# Shaping a minibinder against a LuxR-like autoinducer-binding domain

Target sequence: MGGQNDISTLLARLHAANPSGFAIALHIRFTSPRYLLQSYSKEWIDLYSRNGLVLQDPTVHWGFANTGTVRWSELRSQDEHGVMTLAAEHGKRFGVCVAIMEDGSRSIASFTRPDRELTDDEIAACEADLRNLHRLTQGVETFSPSVHATLKQMSIYLTHG

Starting binder sequence: QENLSKKTIERRIRYFALFLLYAYRKSEEEGKSFNEVLFEYGEAFADSDDETMEELEEELKRN

This is the structural model for those sequences.
């Protein structure tokens, strides 16, 4: 119905705007997000996940500690274990981390590109889209079974080049 | 609004990381999507204590 189309349209737009992909963790409970949506290559997801790189990822630390936006370039000095360096070798040279805390729930995302910094307007658009996703997906596990089922079936393989 | 201490943030990140590694391994072992595993197991871990998460960490190291 309309909610599924809105989410799909929004994700397609985010993928087109962020050629190296994104990772979006929606409605993070204490230990886990309710939904994780990724458009990274399977190669990167496997490398990142198998090696537990999330523990050492400065963008994740920032997203738990803050709200708003930060460019990846501002976090590189905190990259003690080289997670962001490795991401750059896989085409994720520039990016923005966005963290939302709204209606008692936190969502965190990164959006990446290979070639240049995101502009302020592009960052604002990423933040607005994450906020829309946050609102569209809040409570759906209870109140919107079809949207919940769609999100459960969404692969971590929203592929990009 | 949320006002987390540095120690609490570090604990959340550690548990977030452990759970995601667990979920990745389960999705590979069982052929389920990552989000199916997150839903199935996320509620069980939502309020887990430090001892439970330490046991999970040791189990994951054995693989």
């Amino acid at each position: 119905m309309g909610g599924q189309n809105d989410i799909s349209t929004l994700l397609a737009r985010l993928h087109a705007a962020n050629p190296s992909g994104f990772a979006i963790a929606l409605h993070i409970r204490f230990t886990s997000p309710r939904y994780l949506l990724q458009s990274y290559s399977k190669e990167w997801i496997d490398l990142y996940s198998r090696n537990g790189l999330v523990l050492q990822d400065p963008t994740v630390h920032w997203g738990f500690a803050n709200t708003g936006t930060v460019r990846w370039s501002e976090l590189r000095s905190q990259d003690e274990h080289g997670v962001m360096t490795l991401a750059a070798e896989h085409g994720k040279r520039f990016g923005v981390c966005v963290a939302i805390m709204e209606d008692g729930s936190r969502s965190i995302a990164s959006f990446t590109r290979p070639d240049r910094e995101l502009t302020d307007d592009e960052i604002a658009a990423c933040e607005a889209d994450l906020r829309n996703l946050h609102r569209l997906t809040q409570g759906v596990e209870t109140f919107s079974p079809s949207v919940h089922a769609t999100l459960k079936q969404m692969s971590i393989y929203l592929t990009h080049g | 609004q949320e006002n987390l201490s540095k120690k609490t943030i570090e604990r959340r990140i550690r548990y977030f990381a452990l759970f995601l590694l667990y979920a990745y391994r389960k999705s590979e072992e069982e052929g389920k999507s990552f989000n199916e595993v997150l839903f199935e197991y996320g509620e069980a871990f939502a309020d887990s204590d430090d001892e439970t998460m330490e046991e999970l960490e040791e189990e994951l190291k054995r693989n």

The target was a LuxR-like transcription factor with an autoinducer-binding domain, from Alphaproteobacteria, and the binder had 63 residues. The binder's first helix lay across the target's loop at Phe30 to Pro33 and a hydrophobic patch around Val54, Leu55 and Phe64, ending near Asp46 and Arg50. Its second helix met the target's strand residues Arg34 and Leu36 and the helix bearing His148 and Lys152.

All structures and binding effects here were computed, and none was measured. Each variant was built on and compared with the template, the best design up to that point.

## The two helices and their connecting loop

N35L+G42E was predicted to weaken binding greatly. In the binder's second helix, Asn35 had hydrogen-bonded to the target backbone at Leu36 and Leu151, while Gly42 only grazed the target's Arg29 and Ser32. Leucine's side chain cannot form such bonds, and glutamate needs more room than glycine. Either might have mattered, but the variant could not be placed reliably on the target.

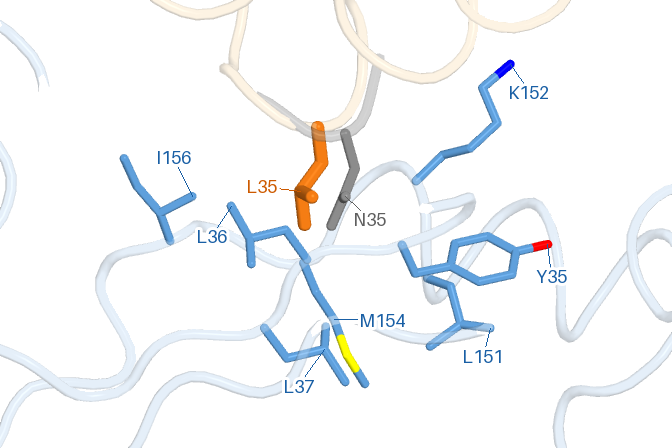
N35L near the target's Leu36, Leu151 and Lys152, with the variant laid onto the earlier pose (old side chain gray, new one orange, target residues blue). Here and below, any dashes link polar atoms that lie close in one sampled model; the description keeps to bonds found in a majority of the models.

R11K+F34V came out ahead in the prediction and became the template. In the first helix, Lys11 gave up the arginine's contact with the target's Phe30. In the second, Val34 met the target's Ile45, whereas phenylalanine had met Leu36. Binder Ile13 also reached Val54, and Leu20 reached Tyr48. The smaller residue at 34 may have let the helices settle differently, although neither mutation was tested alone.

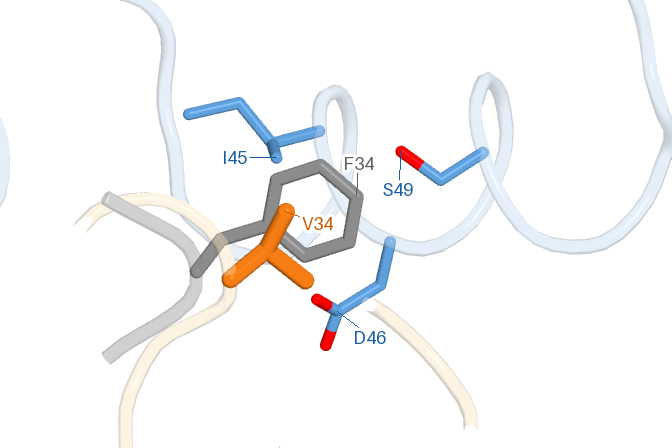
F34V beside the target's Ile45, Asp46 and Ser49, with the old binder laid onto the new pose.

With L21E+Y24V, computed binding went down sharply. Late in the first helix, Leu21 had rested against the target's Arg50, and Tyr24 against Asp46 and Arg50. Glu21 found no stable partner, while Val24 touched Ser49 and Arg50. A new salt bridge from binder Glu28 to Arg50 apparently could not make up for the lost packing.

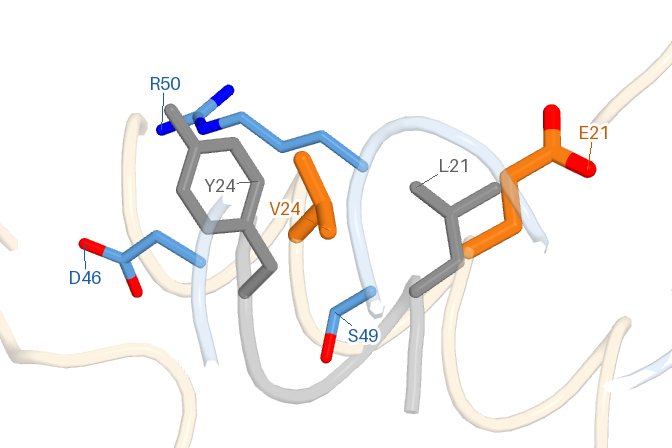
L21E+Y24V beside the target's Asp46, Ser49 and Arg50.

S33L scored far below the template in predicted binding. Ser33, in the loop between the helices, had held no lasting target contact, and leucine reached the target's Ile156, Tyr157 and His160. However, binder Leu20 lost Tyr48, Val34 lost Ile45 and Phe16 lost Leu36. The new contacts seemed to come at the expense of more useful ones.

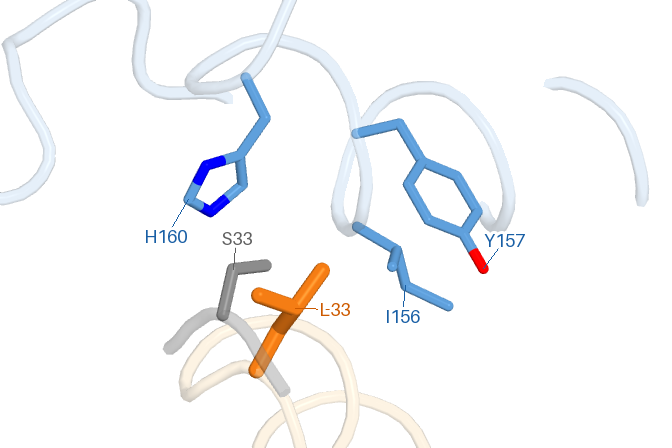
S33L with the target's Ile156, Tyr157 and His160.

## Around the target's Leu55 and Arg50

Predicted affinity fell steeply for A17L+E43D. Ala17 in the first helix had sat against the target's Leu55, and Glu43 in the second had formed a salt bridge with Arg34. Leucine may have crowded the first site, or the shorter aspartate may have fallen short at the second. With no dependable model of the complex, both remained guesses.

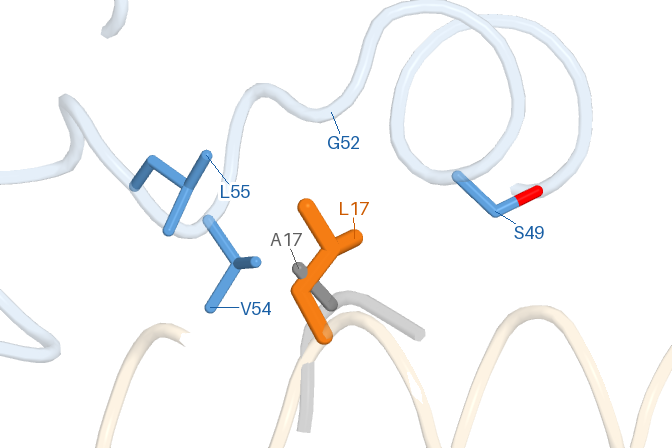
A17L near the target's Ser49, Val54 and Leu55.

L4N+L21F came out behind in the prediction. Position 4, in the binder's opening loop, hardly touched the target with either side chain. Phe21 lost the leucine's contact with the target's Arg50 and only brushed Ser49. The binder shifted, Ile9 leaving Phe64 and Ile13 leaving Val54, so the rigid ring may have fitted less well than leucine.

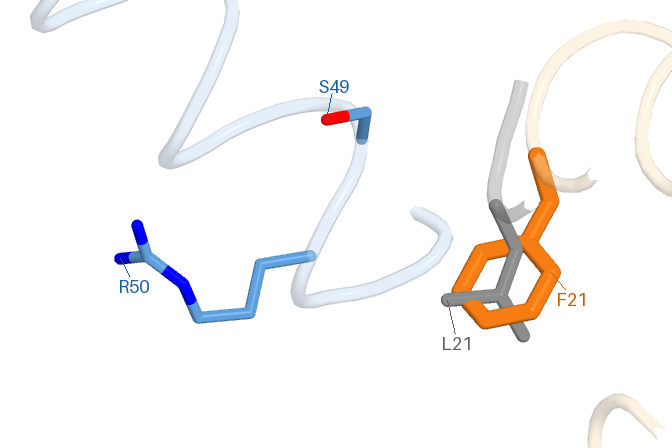
L21F beside the target's Ser49 and Arg50.

## The pocket by the target's His148 and Lys152

E36I+F39H was predicted to weaken binding substantially. In the second helix, Phe39 had nestled among the target's Tyr35, His148, Leu151 and Lys152. The smaller, more polar histidine kept only His148 and Lys152. Position 36 traded the target's Ile156 for packing and a backbone hydrogen bond with Lys152. The binder moved, and its first helix lost hydrophobic contacts, which may have added to the cost.

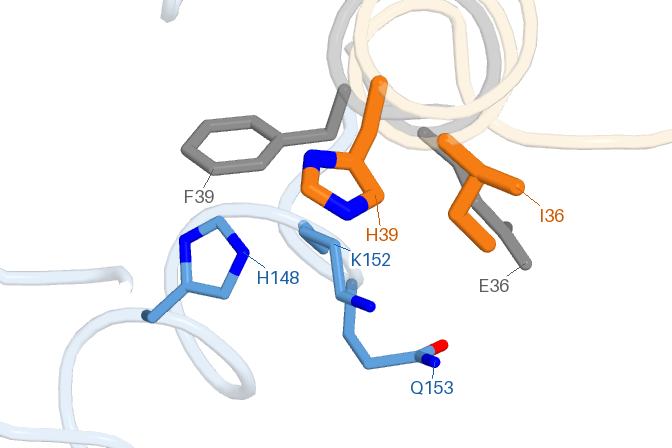
E36I+F39H near the target's His148, Lys152 and Gln153, with the old binder laid onto the new pose.

F39W alone sent computed binding far down. Tryptophan hydrogen-bonded to the target's Arg34 backbone and reached Glu141, but lost Leu151. The binder was displaced, and its Leu20 left Tyr48. The larger ring probably could not occupy the pocket as phenylalanine had.

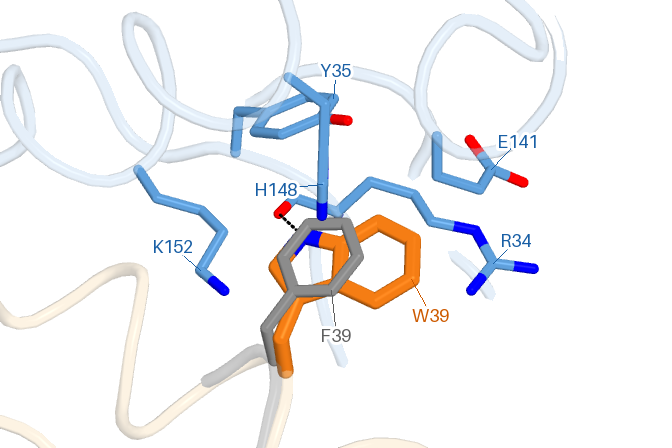
F39W among the target's Arg34, Tyr35, Glu141, His148 and Lys152, with the old binder laid onto the new pose.

For R12L+F39Q, predicted affinity also fell a long way. Leu12 in the first helix kept the target's Phe64 and added Phe30. Gln39 hydrogen-bonded to the Arg34 backbone but retained only His148 of its former neighbours, and the binder shifted again. A polar bond seemed a poor substitute for phenylalanine's packing, though R12L may have contributed.

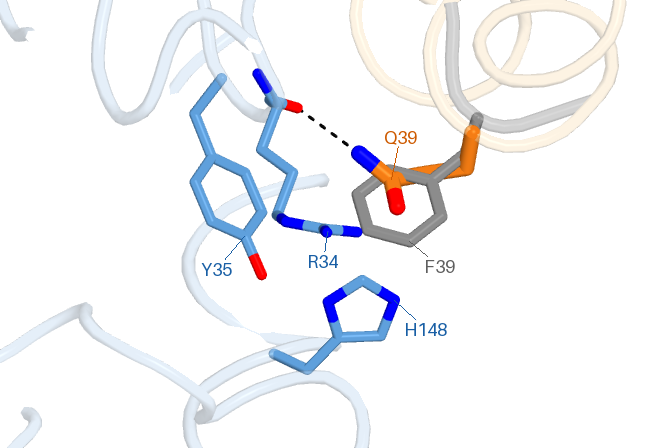
F39Q near the target's Arg34, Tyr35 and His148, with the old binder laid onto the new pose.

## The first helix, from Asp46 to the target's loop

E28K was predicted to strengthen binding and was carried forward. At the end of the first helix, Glu28 had placed a negative charge near the target's Asp46. Lysine turned that pairing into a salt bridge, which plausibly outweighed its own proximity to the target's positive Lys42. Binder Phe16 also gained a backbone hydrogen bond with Thr31.

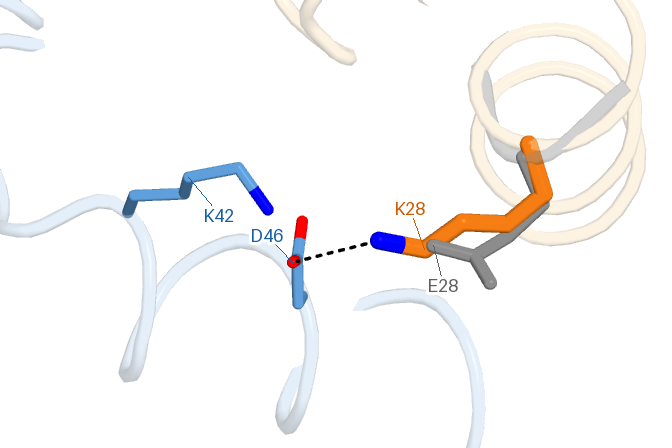
E28K beside the target's Lys42 and Asp46.

I13F+Y24K finished far behind in the prediction. Ile13 had fitted among the target's Val54, Leu55, Val60, His61 and Phe64, and phenylalanine kept all but Val54. Lys24 formed a salt bridge with Asp46 but lost the tyrosine's contact with Arg50. The binder shifted and its Phe16 lost Thr31, Leu36 and Val54, possibly because the ring at 13 was too bulky.

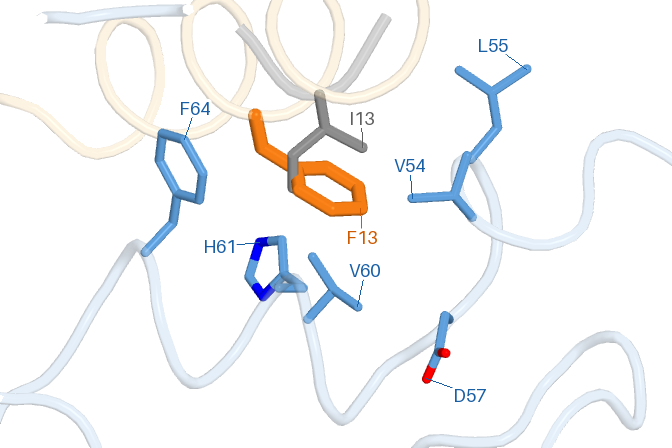
I13F among the target's Val54, Leu55, Val60, His61 and Phe64.

Computed binding dropped heavily with L20Y+F39V. Midway along the first helix, Tyr20 kept the target's Tyr48 and Ser49 but exchanged Val54 for Leu36, which binder Phe16 lost. Val39 touched Lys152 and Ile156, leaving Tyr35, His148 and Leu151. Crowding at 20 and an underfilled pocket at 39 were both plausible causes.

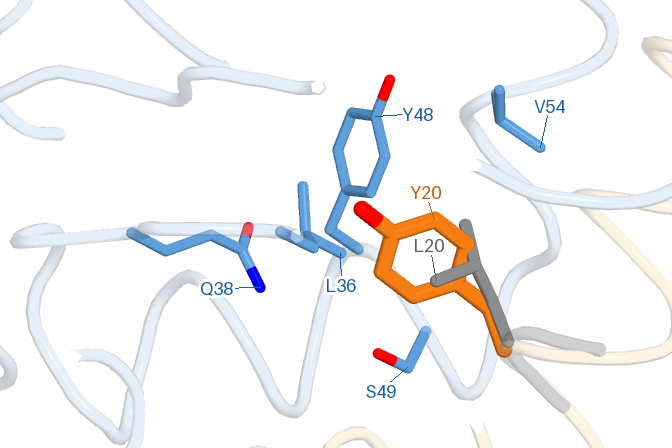
L20Y near the target's Leu36, Tyr48, Ser49 and Val54.

Predicted affinity rose with Q1M+F16L, which became the template. At the binder's N-terminus, methionine lay against the target's Met101, which glutamine had only skimmed. Leu16 kept Pro33 and Val54 while losing Leu36 and the backbone bond to Thr31, and binder Ala46 now bonded to Thr31. The gain could have come from the hydrophobic terminus, an easier fit at 16, or both.

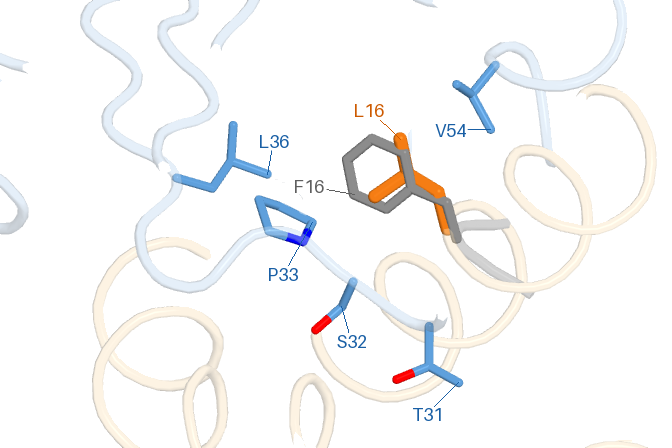
F16L beside the target's Thr31, Ser32, Pro33, Leu36 and Val54.

## The target's Phe30, Leu36 and neighbouring helices

R12A+V34I scored below the template in predicted binding. Binder Arg12 had by then lain against both Phe30 and Phe64 of the target, and alanine kept only Phe64. Binder Lys11 and Tyr15 lost Phe30 too, while Ile34 still touched Ile45. Uncovering Phe30 offered the more visible explanation, but the extra bulk at 34 could not be excluded.

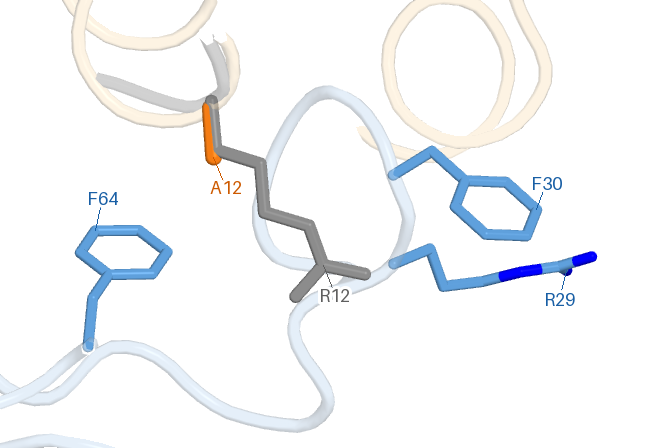
R12A near the target's Arg29, Phe30 and Phe64.

V34F+L38M was predicted to weaken binding. In the second helix, the restored Phe34 touched the target's Ile45 and Ser49, and Met38 kept the leucine's contact with Leu36. Binder Ala46 lost its backbone bond to Thr31. These contacts explained little, though the result agreed with the earlier variants in suggesting a preference for valine at 34.

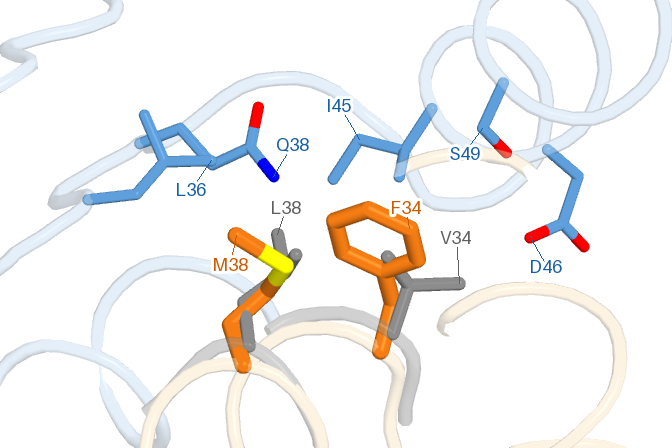
V34F+L38M near the target's Leu36, Gln38, Ile45, Asp46 and Ser49.

Computed binding went down with L38Q alone. The new glutamine left the target's Leu36 and hydrogen-bonded to the target's Gln38, which lost its bond to binder Asn35. The binder's Arg12 also lost Phe30, and its Ala46 lost Thr31. The mutation appeared to sacrifice hydrophobic packing merely to replace one hydrogen bond with another.

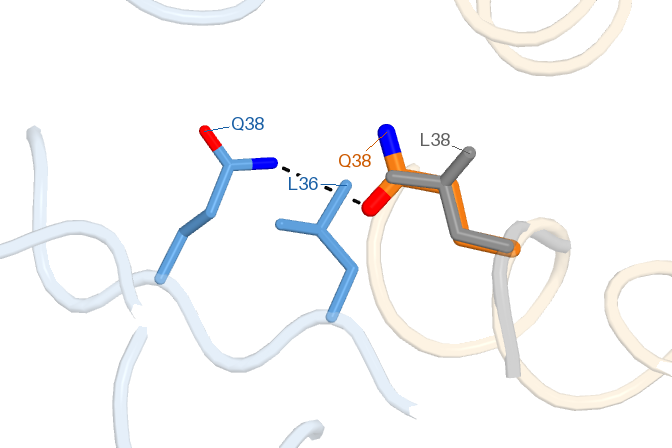
L38Q beside the target's Leu36 and Gln38.

A17S+K28Y came out far behind in the prediction. Ser17 still touched the target's Leu55, but brought a hydroxyl to a hydrophobic spot. Tyr28 lost the salt bridge to Asp46 and found no lasting replacement. The binder shifted, Leu20 leaving Tyr48 and Ser49 and Tyr24 leaving Arg50. Either mutation could have loosened this end of the first helix.

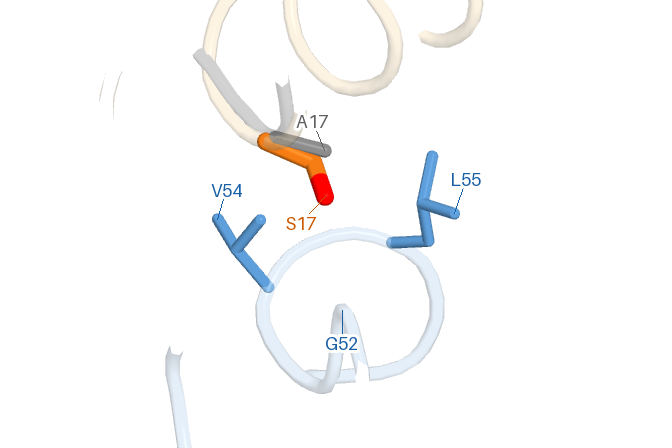
A17S near the target's Gly52, Val54 and Leu55.

## The whole interface

The best design was the template established by Q1M+F16L, which also carried R11K+F34V and E28K. Its modelled interface was confident, and its predicted binding was far above that of the starting binder.

Final binder sequence: MENLSKKTIEKRIRYLALFLLYAYRKSKEEGKSVNEVLFEYGEAFADSDDETMEELEEELKRN

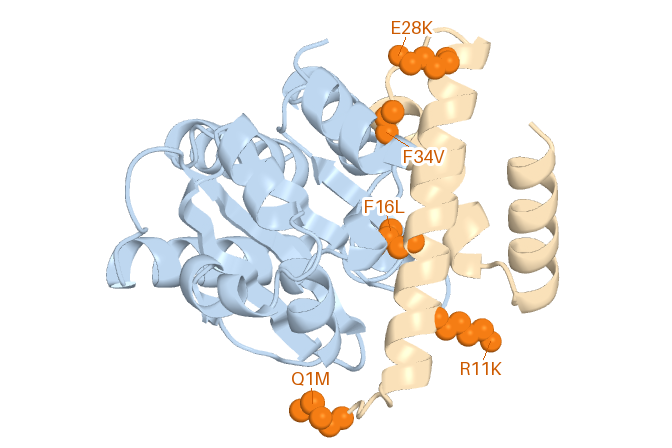
The final complex, with the target pale blue, the binder pale orange and side chains that differ from the start shown as orange spheres.

The predictions favored a first helix with compact hydrophobic side chains: Ile13, Leu16, Ala17 and Leu20 over the target's patch around Val54 and Leu55. The best design also had Arg12 across the target's Phe30 and Phe64, Leu21 and Tyr24 against Arg50, and Met1 on Met101. These preferences were tentative, since they rested on paired mutations. The evidence was more direct at binder position 28, where a positive side chain facing Asp46 was favored over a negative one.

On the second helix, the predictions favored phenylalanine at 39, in the pocket of the target's Tyr35, His148, Leu151 and Lys152, and hydrophobic Leu38 against Leu36. Paired mutations also pointed to a small valine at 34 against Ile45, hydrogen-bonding Asn35, and Glu43 within reach of Arg34. The changes to avoid, by these predictions, were extra bulk at snug positions, leucine in the loop at 33, and polar residues in place of hydrophobic packing, even when they added a hydrogen bond.